Researcher: How does a nanobody grip a surface where aromatic rings, which favor burial, sit among charged and polar groups that need water or a partner? That is the problem at this site on a DUF1801 domain-containing protein from an Ignavibacteria bacterium.

Target sequence: METKTTTIDQYLKTVDADKRRVLEDIRSSIRALVPDAVECINYGVPTFKLNGKNLIHFAAAKNHCSLFPGPGAIAAFSEELTAFATSKGTIRFTVESPLPKSLVRKIVKHLVEKTSSRA

Starting nanobody: QVQLVESGGGLVQAGGSLRLSCAASGIDIDDYAMGWYRQAPGKERELVAGILHDEDLTYYADSVKGRFTISRDNAKNTVYLQMNSLKPEDTAVYYCAAGDMDDFDFDYWGQGTQVTVSS

Predicted structure:
Amino acid sequence: METKTTTIDQYLKTVDADKRRVLEDIRSSIRALVPDAVECINYGVPTFKLNGKNLIHFAAAKNHCSLFPGPGAIAAFSEELTAFATSKGTIRFTVESPLPKSLVRKIVKHLVEKTSSRA
Amino acid sequence: QVQLVESGGGLVQAGGSLRLSCAASGIDIDDYAMGWYRQAPGKERELVAGILHDEDLTYYADSVKGRFTISRDNAKNTVYLQMNSLKPEDTAVYYCAAGDMDDFDFDYWGQGTQVTVSS
Repeated sequence: METKTTTIDQYLKTVDADKRRVLEDIRSSIRALVPDAVECINYGVPTFKLNGKNLIHFAAAKNHCSLFPGPGAIAAFSEELTAFATSKGTIRFTVESPLPKSLVRKIVKHLVEKTSSRA
Repeated sequence: QVQLVESGGGLVQAGGSLRLSCAASGIDIDDYAMGWYRQAPGKERELVAGILHDEDLTYYADSVKGRFTISRDNAKNTVYLQMNSLKPEDTAVYYCAAGDMDDFDFDYWGQGTQVTVSS
């Protein structure tokens, strides 16, 4: 991680252009769907917070990109995620096989509903 | 009854190396973000290194970048901090921590292990 990346804009400037484009699409989808979410960098990765709590994270890695929607979301969308490498809290994707926009929107909507239900 | 038990601390001369270990029980570290914090006398605790659920994604404080490496061995349920080129300012109690991937707030903490770097 480069020193002193404090905004998502600054973070994305350090990312290869092809990965930057794919992550910008995800960022734009989240901003459009959750206009009250606040952008930040948490533990070195782009983060959206809603109502003071982390909603979702994303990042560029060396050979892939990742979305961090948490284990509940991955379980809920497991059938839609069969084409992607997942761990319990992370979805990996590539520039060549990006997450479909509709799936990103469904995941984010799910997370917003869970956040509202809890508090 | 979650336990995180640090080991590998001790006294070392400047320029030397130490490898800290954090053995976990009561949780599966594969499900958590793991981190190493340190606290020097009279200072606030600081995050030194973190490893996200996606093991290719790591975080390092600027003061240790290039010298410290975090890793995990899921088969042994253990997280490591390889500390190279140690400096007197690295002297601190080092704590292992585990947190929820959804929140990145660390819920579980070890007892700490002392690292002392003499000049």

Modeller: All the structures and binding effects here are computed predictions, and none is measured. Numbering runs sequentially along each chain, without an antibody scheme. At the start, the binder's CDR2 lies against target Phe68, His64 and Arg92, while its framework and CDR3 share target Tyr43. In CDR1, Asp31 forms a salt bridge with target Lys88.

Researcher: What do D56G in CDR2 and Y59M just beyond it do?

Modeller: Together they are predicted to be deleterious. Binder Asp56 rests against target His64 and binder Tyr59 against target Tyr43, but the variant has no reliable placement. Losing either contact could matter. The starting design stays.

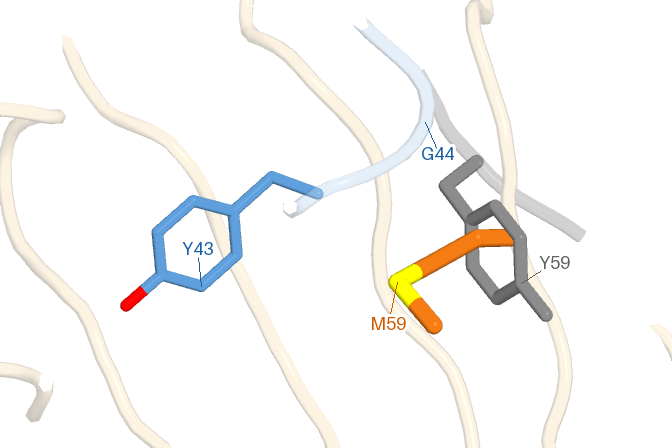
Y59M beside target Tyr43 and Gly44, with the old side chain gray, the new one orange and target residues blue. Dashes in these pictures mark polar contacts in a single prediction; only those that persist from model to model count as bonds in the text.

Researcher: What about L57I in CDR2 with F106K in CDR3?

Modeller: This pair is predicted to be beneficial and is carried forward. Binder Ile57 meets target Ala59, Ala61 and Phe68, as leucine does, while Lys106 gives up the phenylalanine's contact with target Tyr43. The binder shifts, bringing its Ala33, Tyr37 and Ala97 against that ring. The new seating may explain the gain, though neither change is isolated.

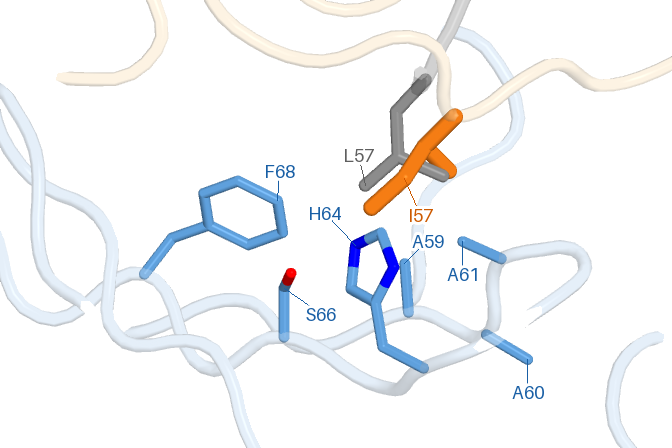
L57I near target Ala59, Ala61 and Phe68.

Researcher: And G35D in CDR1 with D54T in CDR2?

Modeller: They are predicted to be deleterious and are dropped. In the best design so far, binder Asp54 hydrogen-bonds to target Ser87, Thr90 and the Lys88 backbone; threonine only grazes target Arg92. Binder Asp35 finds no steady partner where glycine brushes target Tyr43, and a shift takes binder Ala33, Tyr37 and Ala97 off that ring. Lost hydrogen bonds or an awkwardly placed charge could be responsible.

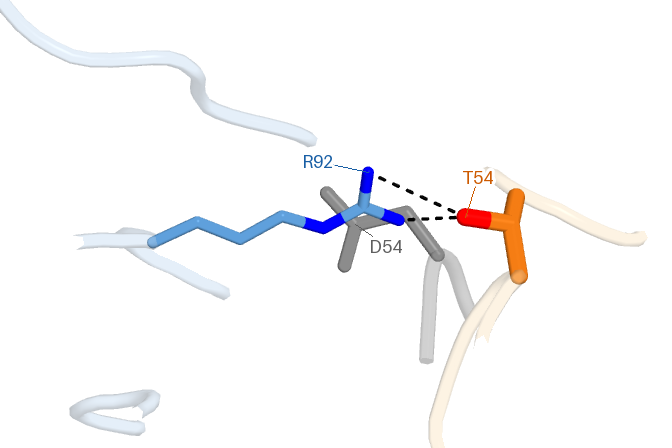
D54T near target Arg92, with the old binder overlaid on the new pose.

Researcher: What does adding a hydroxyl through F104Y in CDR3 do?

Modeller: It is predicted to be neutral. Binder Phe104 lies against target Asn42, whereas tyrosine just reaches target Asn54. The hydroxyl gains no evident hydrogen bond, and phenylalanine stays.

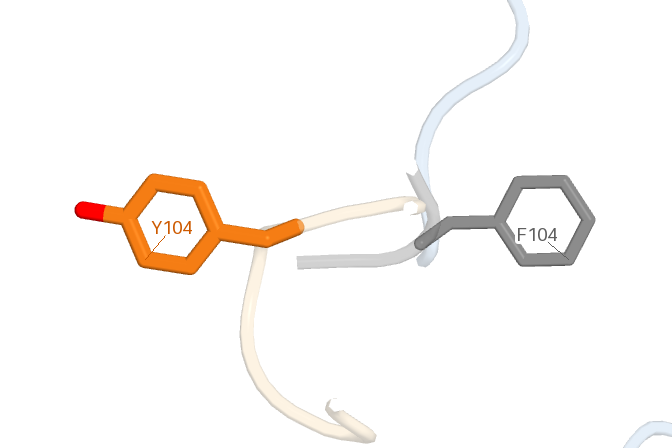
F104Y with the old binder overlaid on the new pose and no target residue close enough to draw.

Researcher: How about I57F in CDR2 and G99D in CDR3?

Modeller: The combination is predicted to be neutral, so neither is kept. Binder Phe57 retains isoleucine's partners and adds target Ala60, His64 and Ser66. Binder Asp99 leans on target Tyr43, replacing glycine's backbone hydrogen bond to it. Other contacts around that ring rearrange, and binder Asp62 approaches the like-charged target Glu2. Gains and costs may cancel.

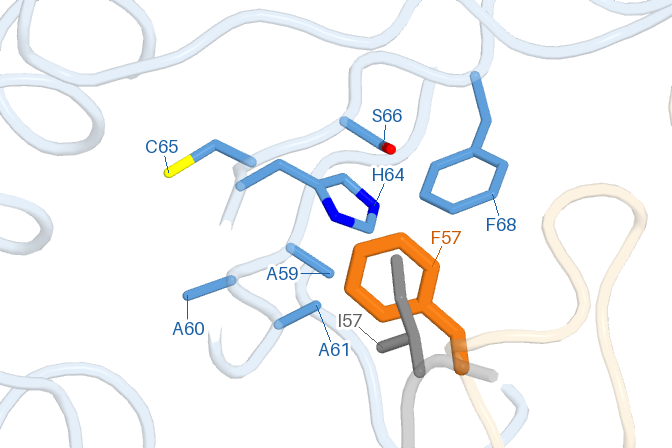
I57F among target Ala59, Ala60, Ala61, His64, Ser66 and Phe68.

Researcher: What happens with G50R in CDR2?

Modeller: That change is predicted to be deleterious. Binder Gly50 sits at the edge of target Tyr43, and with arginine no dependable binding arrangement emerges. There is probably too little room for a long, charged side chain, so glycine stays.

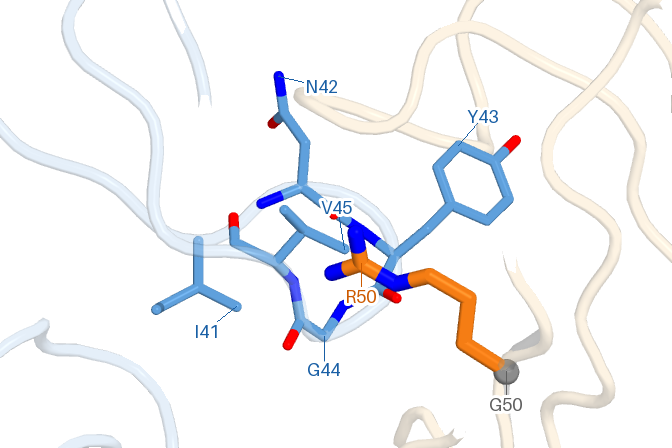
G50R overlaid on the earlier design's pose, near target Tyr43, Gly44 and Val45.

Researcher: And L52K, in the same loop?

Modeller: Lysine there is predicted to be strongly deleterious. Binder Leu52 nestles against target Val45 and Phe68, while the variant cannot be placed with confidence. This hydrophobic patch likely offers nothing to repay stripping water from a charge. Leucine is retained.

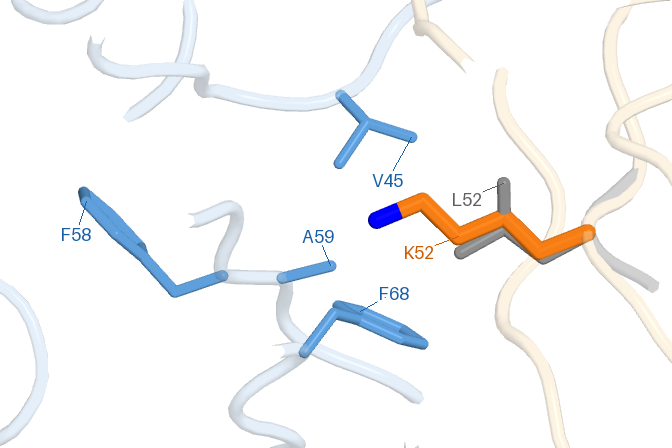
L52K overlaid on the earlier design's pose, near target Val45 and Phe68.

Researcher: What follows from E55P in CDR2 with D102W in CDR3?

Modeller: They are predicted to be strongly beneficial, giving a new best design so far. Binder Asp102 only skims target Gly70 and Pro71. Tryptophan spreads across target Phe68, Pro69, Gly70, Pro71 and Gly89 and hydrogen-bonds to the Phe68 backbone. Glycines and prolines offer a surface that a broad, flat ring can cover.

Binder Pro55 gives up glutamate's hydrogen bond to target His64, contact with Thr90 and salt bridge with Arg92, merely brushing the arginine. The pose also shifts, and target Tyr43 passes from binder Tyr37, Ala97 and Gly99 to Asp100 and Met101. The tryptophan is a plausible contributor, but proline may also help by stiffening CDR2.

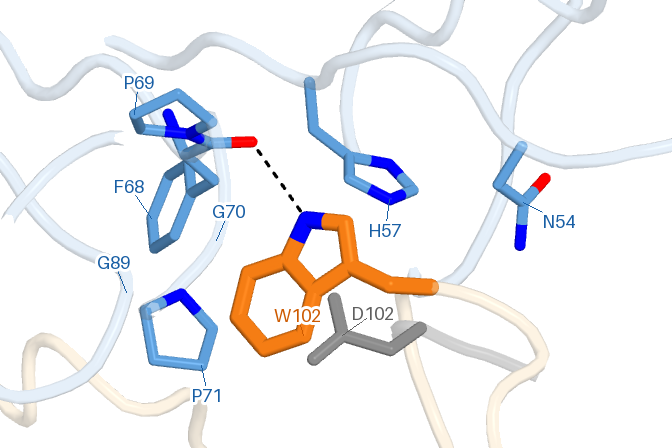
D102W beside target Phe68, Pro69, Gly70, Pro71 and Gly89.

Researcher: How do W102N and D107E, both in CDR3, compare with that design?

Modeller: They are predicted to be deleterious and are not kept. Of tryptophan's partners, binder Asn102 holds only target Gly70. Binder Glu107 turns aspartate's faint contact with target Tyr43 into a hydrogen bond, but binder Asp100 and Met101 let go of that residue. The lost coverage may outweigh the new bond.

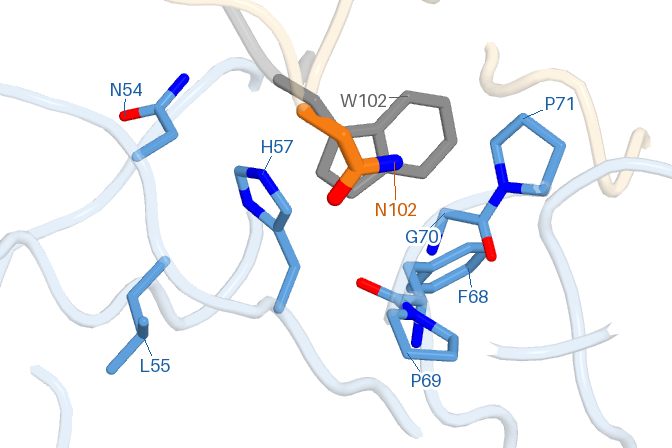
W102N near target Phe68, Pro69, Gly70 and Pro71.

Researcher: And G99A with W102S, in that same loop?

Modeller: This pair is also predicted to be deleterious and is set aside. Binder Ala99 meets target Tyr43 more fully than glycine does, but Ser102 scarcely reaches target Gly70 and Pro71. Despite some new contacts elsewhere, binder Met101 loses target Tyr43 and Phe68, suggesting that CDR3 sits less well.

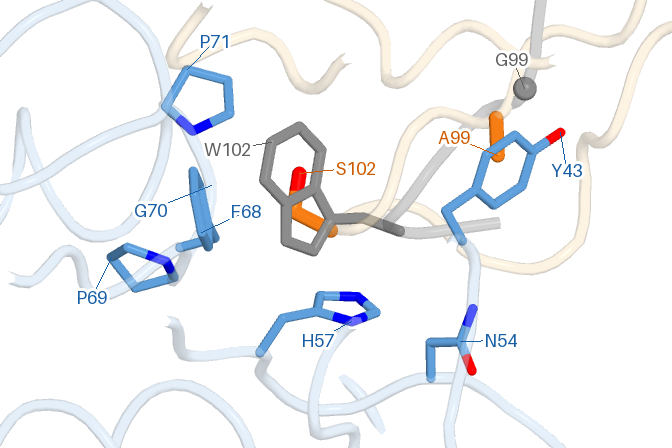
W102S and G99A with target Tyr43, Phe68, Gly70 and Pro71.

Researcher: Still in CDR3, what about G99Q with F104L?

Modeller: The net effect is predicted to be neutral. Binder Gln99 settles against target Tyr43, which glycine hardly reaches, while Leu104 loses phenylalanine's contact with target Pro71. One may offset the other, and neither goes forward.

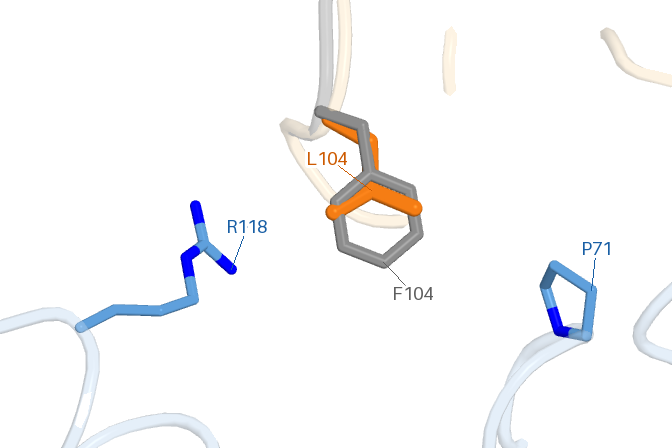
F104L near target Pro71 and Arg118.

Researcher: What do H53P in CDR2 and F104E in CDR3 do?

Modeller: They are predicted to be beneficial, and both join the best design so far. Binder position 53 stays peripheral: histidine grazes target Lys88 and Thr90, and proline grazes Phe68 and Thr90. Binder Glu104 leaves target Pro71 for Lys53 and Asn54, hydrogen-bonding to the asparagine's side chain and backbone as binder Asp103 releases it. A carboxylate plausibly suits this polar, lysine-bearing edge, although proline's share is unknown.

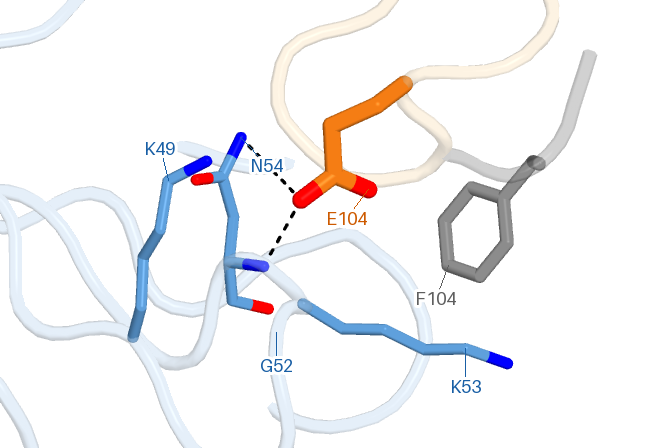
F104E near target Lys49, Lys53 and Asn54, with the old binder overlaid on the new pose.

Researcher: And G99K alone, in CDR3?

Modeller: It is predicted to be beneficial and is carried forward. Binder Gly99 now only brushes target Met1, whereas lysine lies against target Tyr43, and binder Tyr59 gains target Gly44. Lysine can lay its hydrocarbon stem along a ring, and its positive charge also suits an aromatic face. Aspartate, alanine and glutamine reach the same tyrosine without a net gain, so length or charge may matter, but each of those comes with a second change.

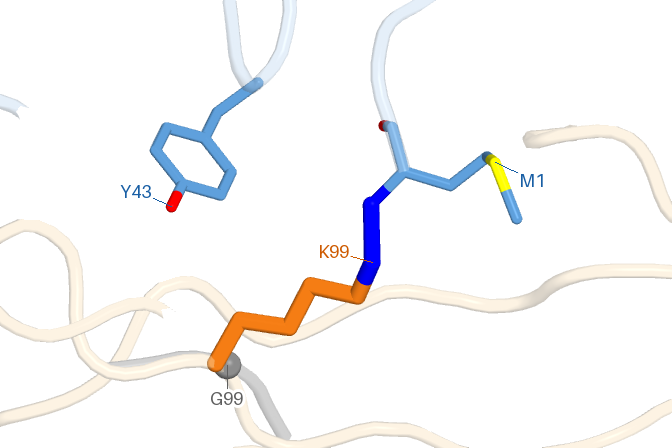
G99K with target Met1 and Tyr43.

Researcher: What about L52I in CDR2 with M101T in CDR3?

Modeller: These changes are predicted to be strongly deleterious and are dropped. Binder Ile52 keeps leucine's contacts with target Val45 and Phe68. Binder Thr101 keeps target Tyr43 and His57 and the backbone hydrogen bonds to Asn54 and His57, but lacks methionine's reach to Phe68. That loss may matter, as may branching near the backbone in both new residues. The contacts alone do not explain so large an effect.

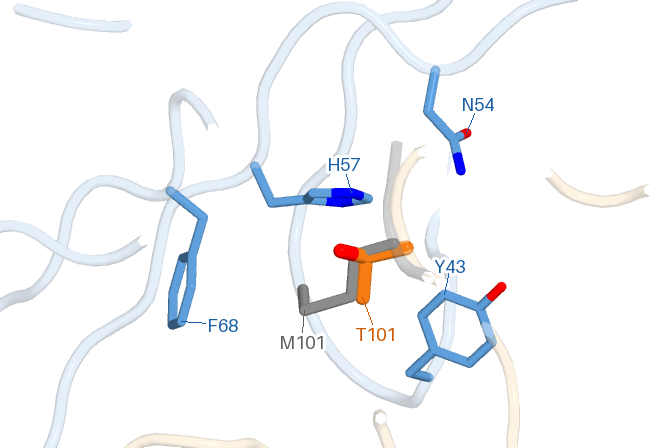
M101T among target Tyr43, Asn54, His57 and Phe68.

Researcher: How does D100W in CDR3 fare?

Modeller: It is predicted to be neutral, so aspartate stays. Binder Asp100 lightly touches target Tyr43, while tryptophan rests on target Pro71 and Lys88. Why the added contact brings no gain is unclear.

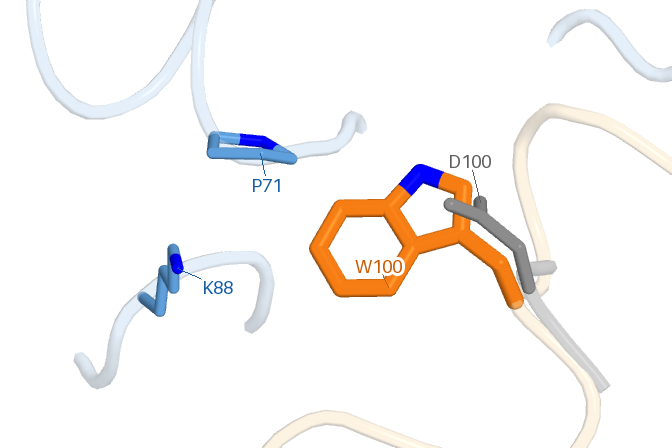
D100W beside target Pro71 and Lys88.

Researcher: And P53Y with D56E, both in CDR2?

Modeller: That pairing is predicted to be strongly deleterious and is not kept. Binder Tyr53 presses on target Phe68, which proline only skims. Binder Glu56 stays against target His64 and adds a hydrogen bond, but loses aspartate's salt bridge with target Arg92. The longer acid may misplace its charge, or replacing proline may unsettle the loop.

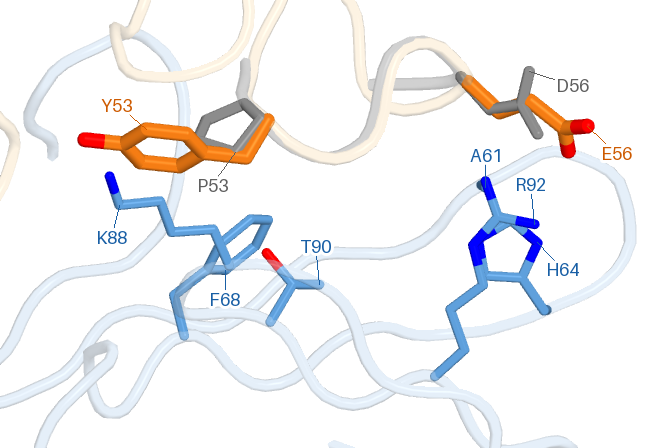
D56E and P53Y near target His64, Phe68 and Arg92.

Researcher: What does W102E in CDR3 do by itself?

Modeller: It is predicted to be neutral, and tryptophan stays. Binder Glu102 touches only target Gly70, giving up the broad coverage and the hydrogen bond to the target Phe68 backbone. Elsewhere, binder Glu104 gains a hydrogen bond to target Asn42, and binder Ile57 trades target Ala61 for Phe68. These contacts do not fully explain the tolerance, but the large ring appears dispensable in this setting.

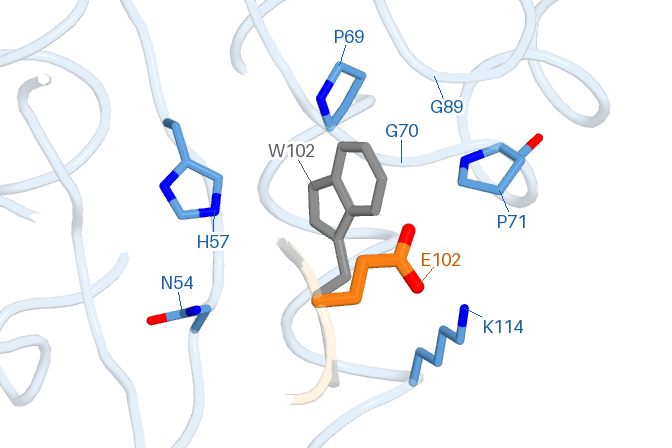
W102E near target Pro69, Gly70, Pro71, Gly89 and Lys114.

Researcher: What about W102S together with E104F, in that loop?

Modeller: Together they are predicted to be strongly deleterious, so both are discarded. Binder Ser102 loses tryptophan's contacts and just grazes target Asn54. Binder Phe104 meets target Asn42, giving up glutamate's contact with Asn54 and its salt bridge with target Lys49. Since position 102 tolerates glutamate, losing the acid at 104 is a reasonable suspect, though serine may carry its own cost.

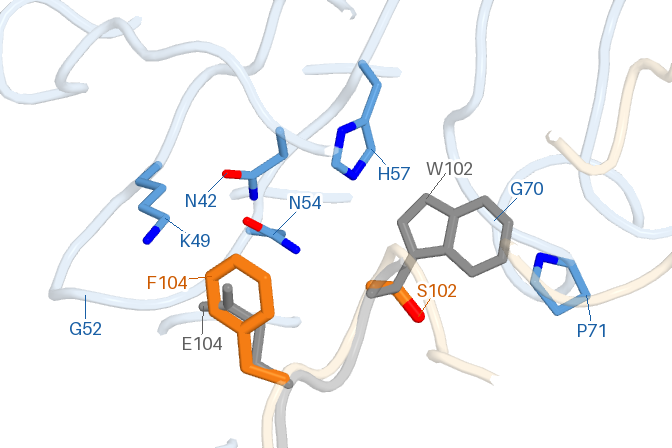
W102S and E104F with target Asn42, Lys49, Asn54, Gly70 and Pro71.

Researcher: And L52I with D54N in CDR2?

Modeller: They are predicted to be deleterious and are left out. Binder Ile52 retains target Val45 and Phe68 and adds Tyr43. Binder Asp54 hydrogen-bonds to target His64 and Ser66, touches Phe68 and pairs with Arg92, whereas asparagine makes only glancing contacts. Binder Asp56 also loses target His64 and Arg92. Removing the charge probably loosens this polar network, but isoleucine could contribute too.

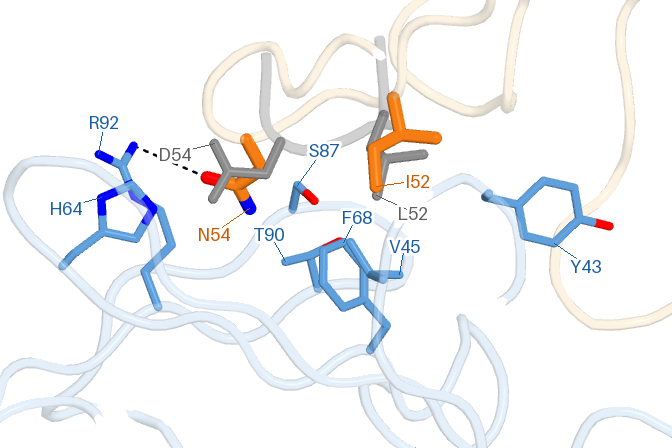
D54N and L52I near target Tyr43, Val45, His64, Phe68 and Arg92.

Researcher: Which design is best overall?

Modeller: The one carrying H53P, E55P, L57I, G99K, D102W, F104E and F106K. Relative to the start, these changes together are predicted to be strongly beneficial, and the interface is modelled with confidence.

Final sequence: QVQLVESGGGLVQAGGSLRLSCAASGIDIDDYAMGWYRQAPGKERELVAGILPDPDITYYADSVKGRFTISRDNAKNTVYLQMNSLKPEDTAVYYCAAKDMWDEDKDYWGQGTQVTVSS

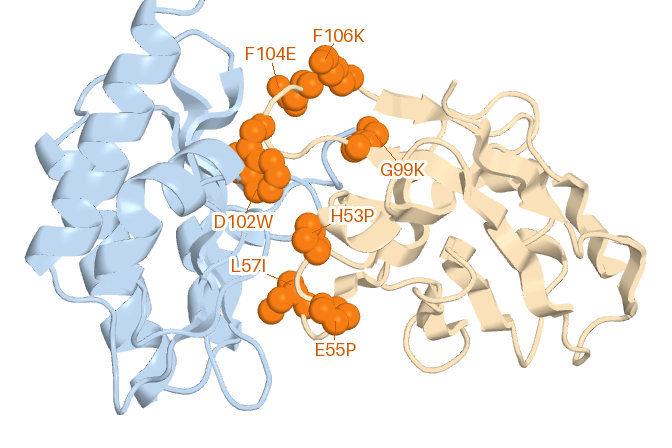
The whole final complex, with the target pale blue, the binder pale orange and side chains that differ from the start as orange spheres.

Researcher: What does this target want from a binder?

Modeller: The predictions favor nonpolar contact with the target's aromatic rings, flanked by well-placed acids. Binder Leu52 covers target Val45 and Phe68, and binder Met101 spans target Tyr43, His57 and Phe68. Binder Ala33 and Lys99 also meet target Tyr43, with the lysine being the only gain isolated by a single change. Binder Ile57 covers target Ala59 and Ala61. Binder Trp102 suits the target's glycine and proline surface, although glutamate does about as well; designs with serine or asparagine there, each alongside another change, do worse.

Around this center, they favor binder Asp54 and Asp56 facing target His64 and Arg92, and binder Glu104 facing target Lys49 and Asn54. Binder Asp31 pairs with target Lys88, but its importance is untested.

The predictions argue against a bulky, charged residue at binder position 50 and a positive charge at 52. More tentatively, because the evidence comes from paired changes, they disfavor isoleucine at 52, a shorter side chain at 101, a longer acid at 56, and removing the charge at 54 or 104. Extra aromatic contact, as at 57 or 100, is no guarantee of better predicted binding.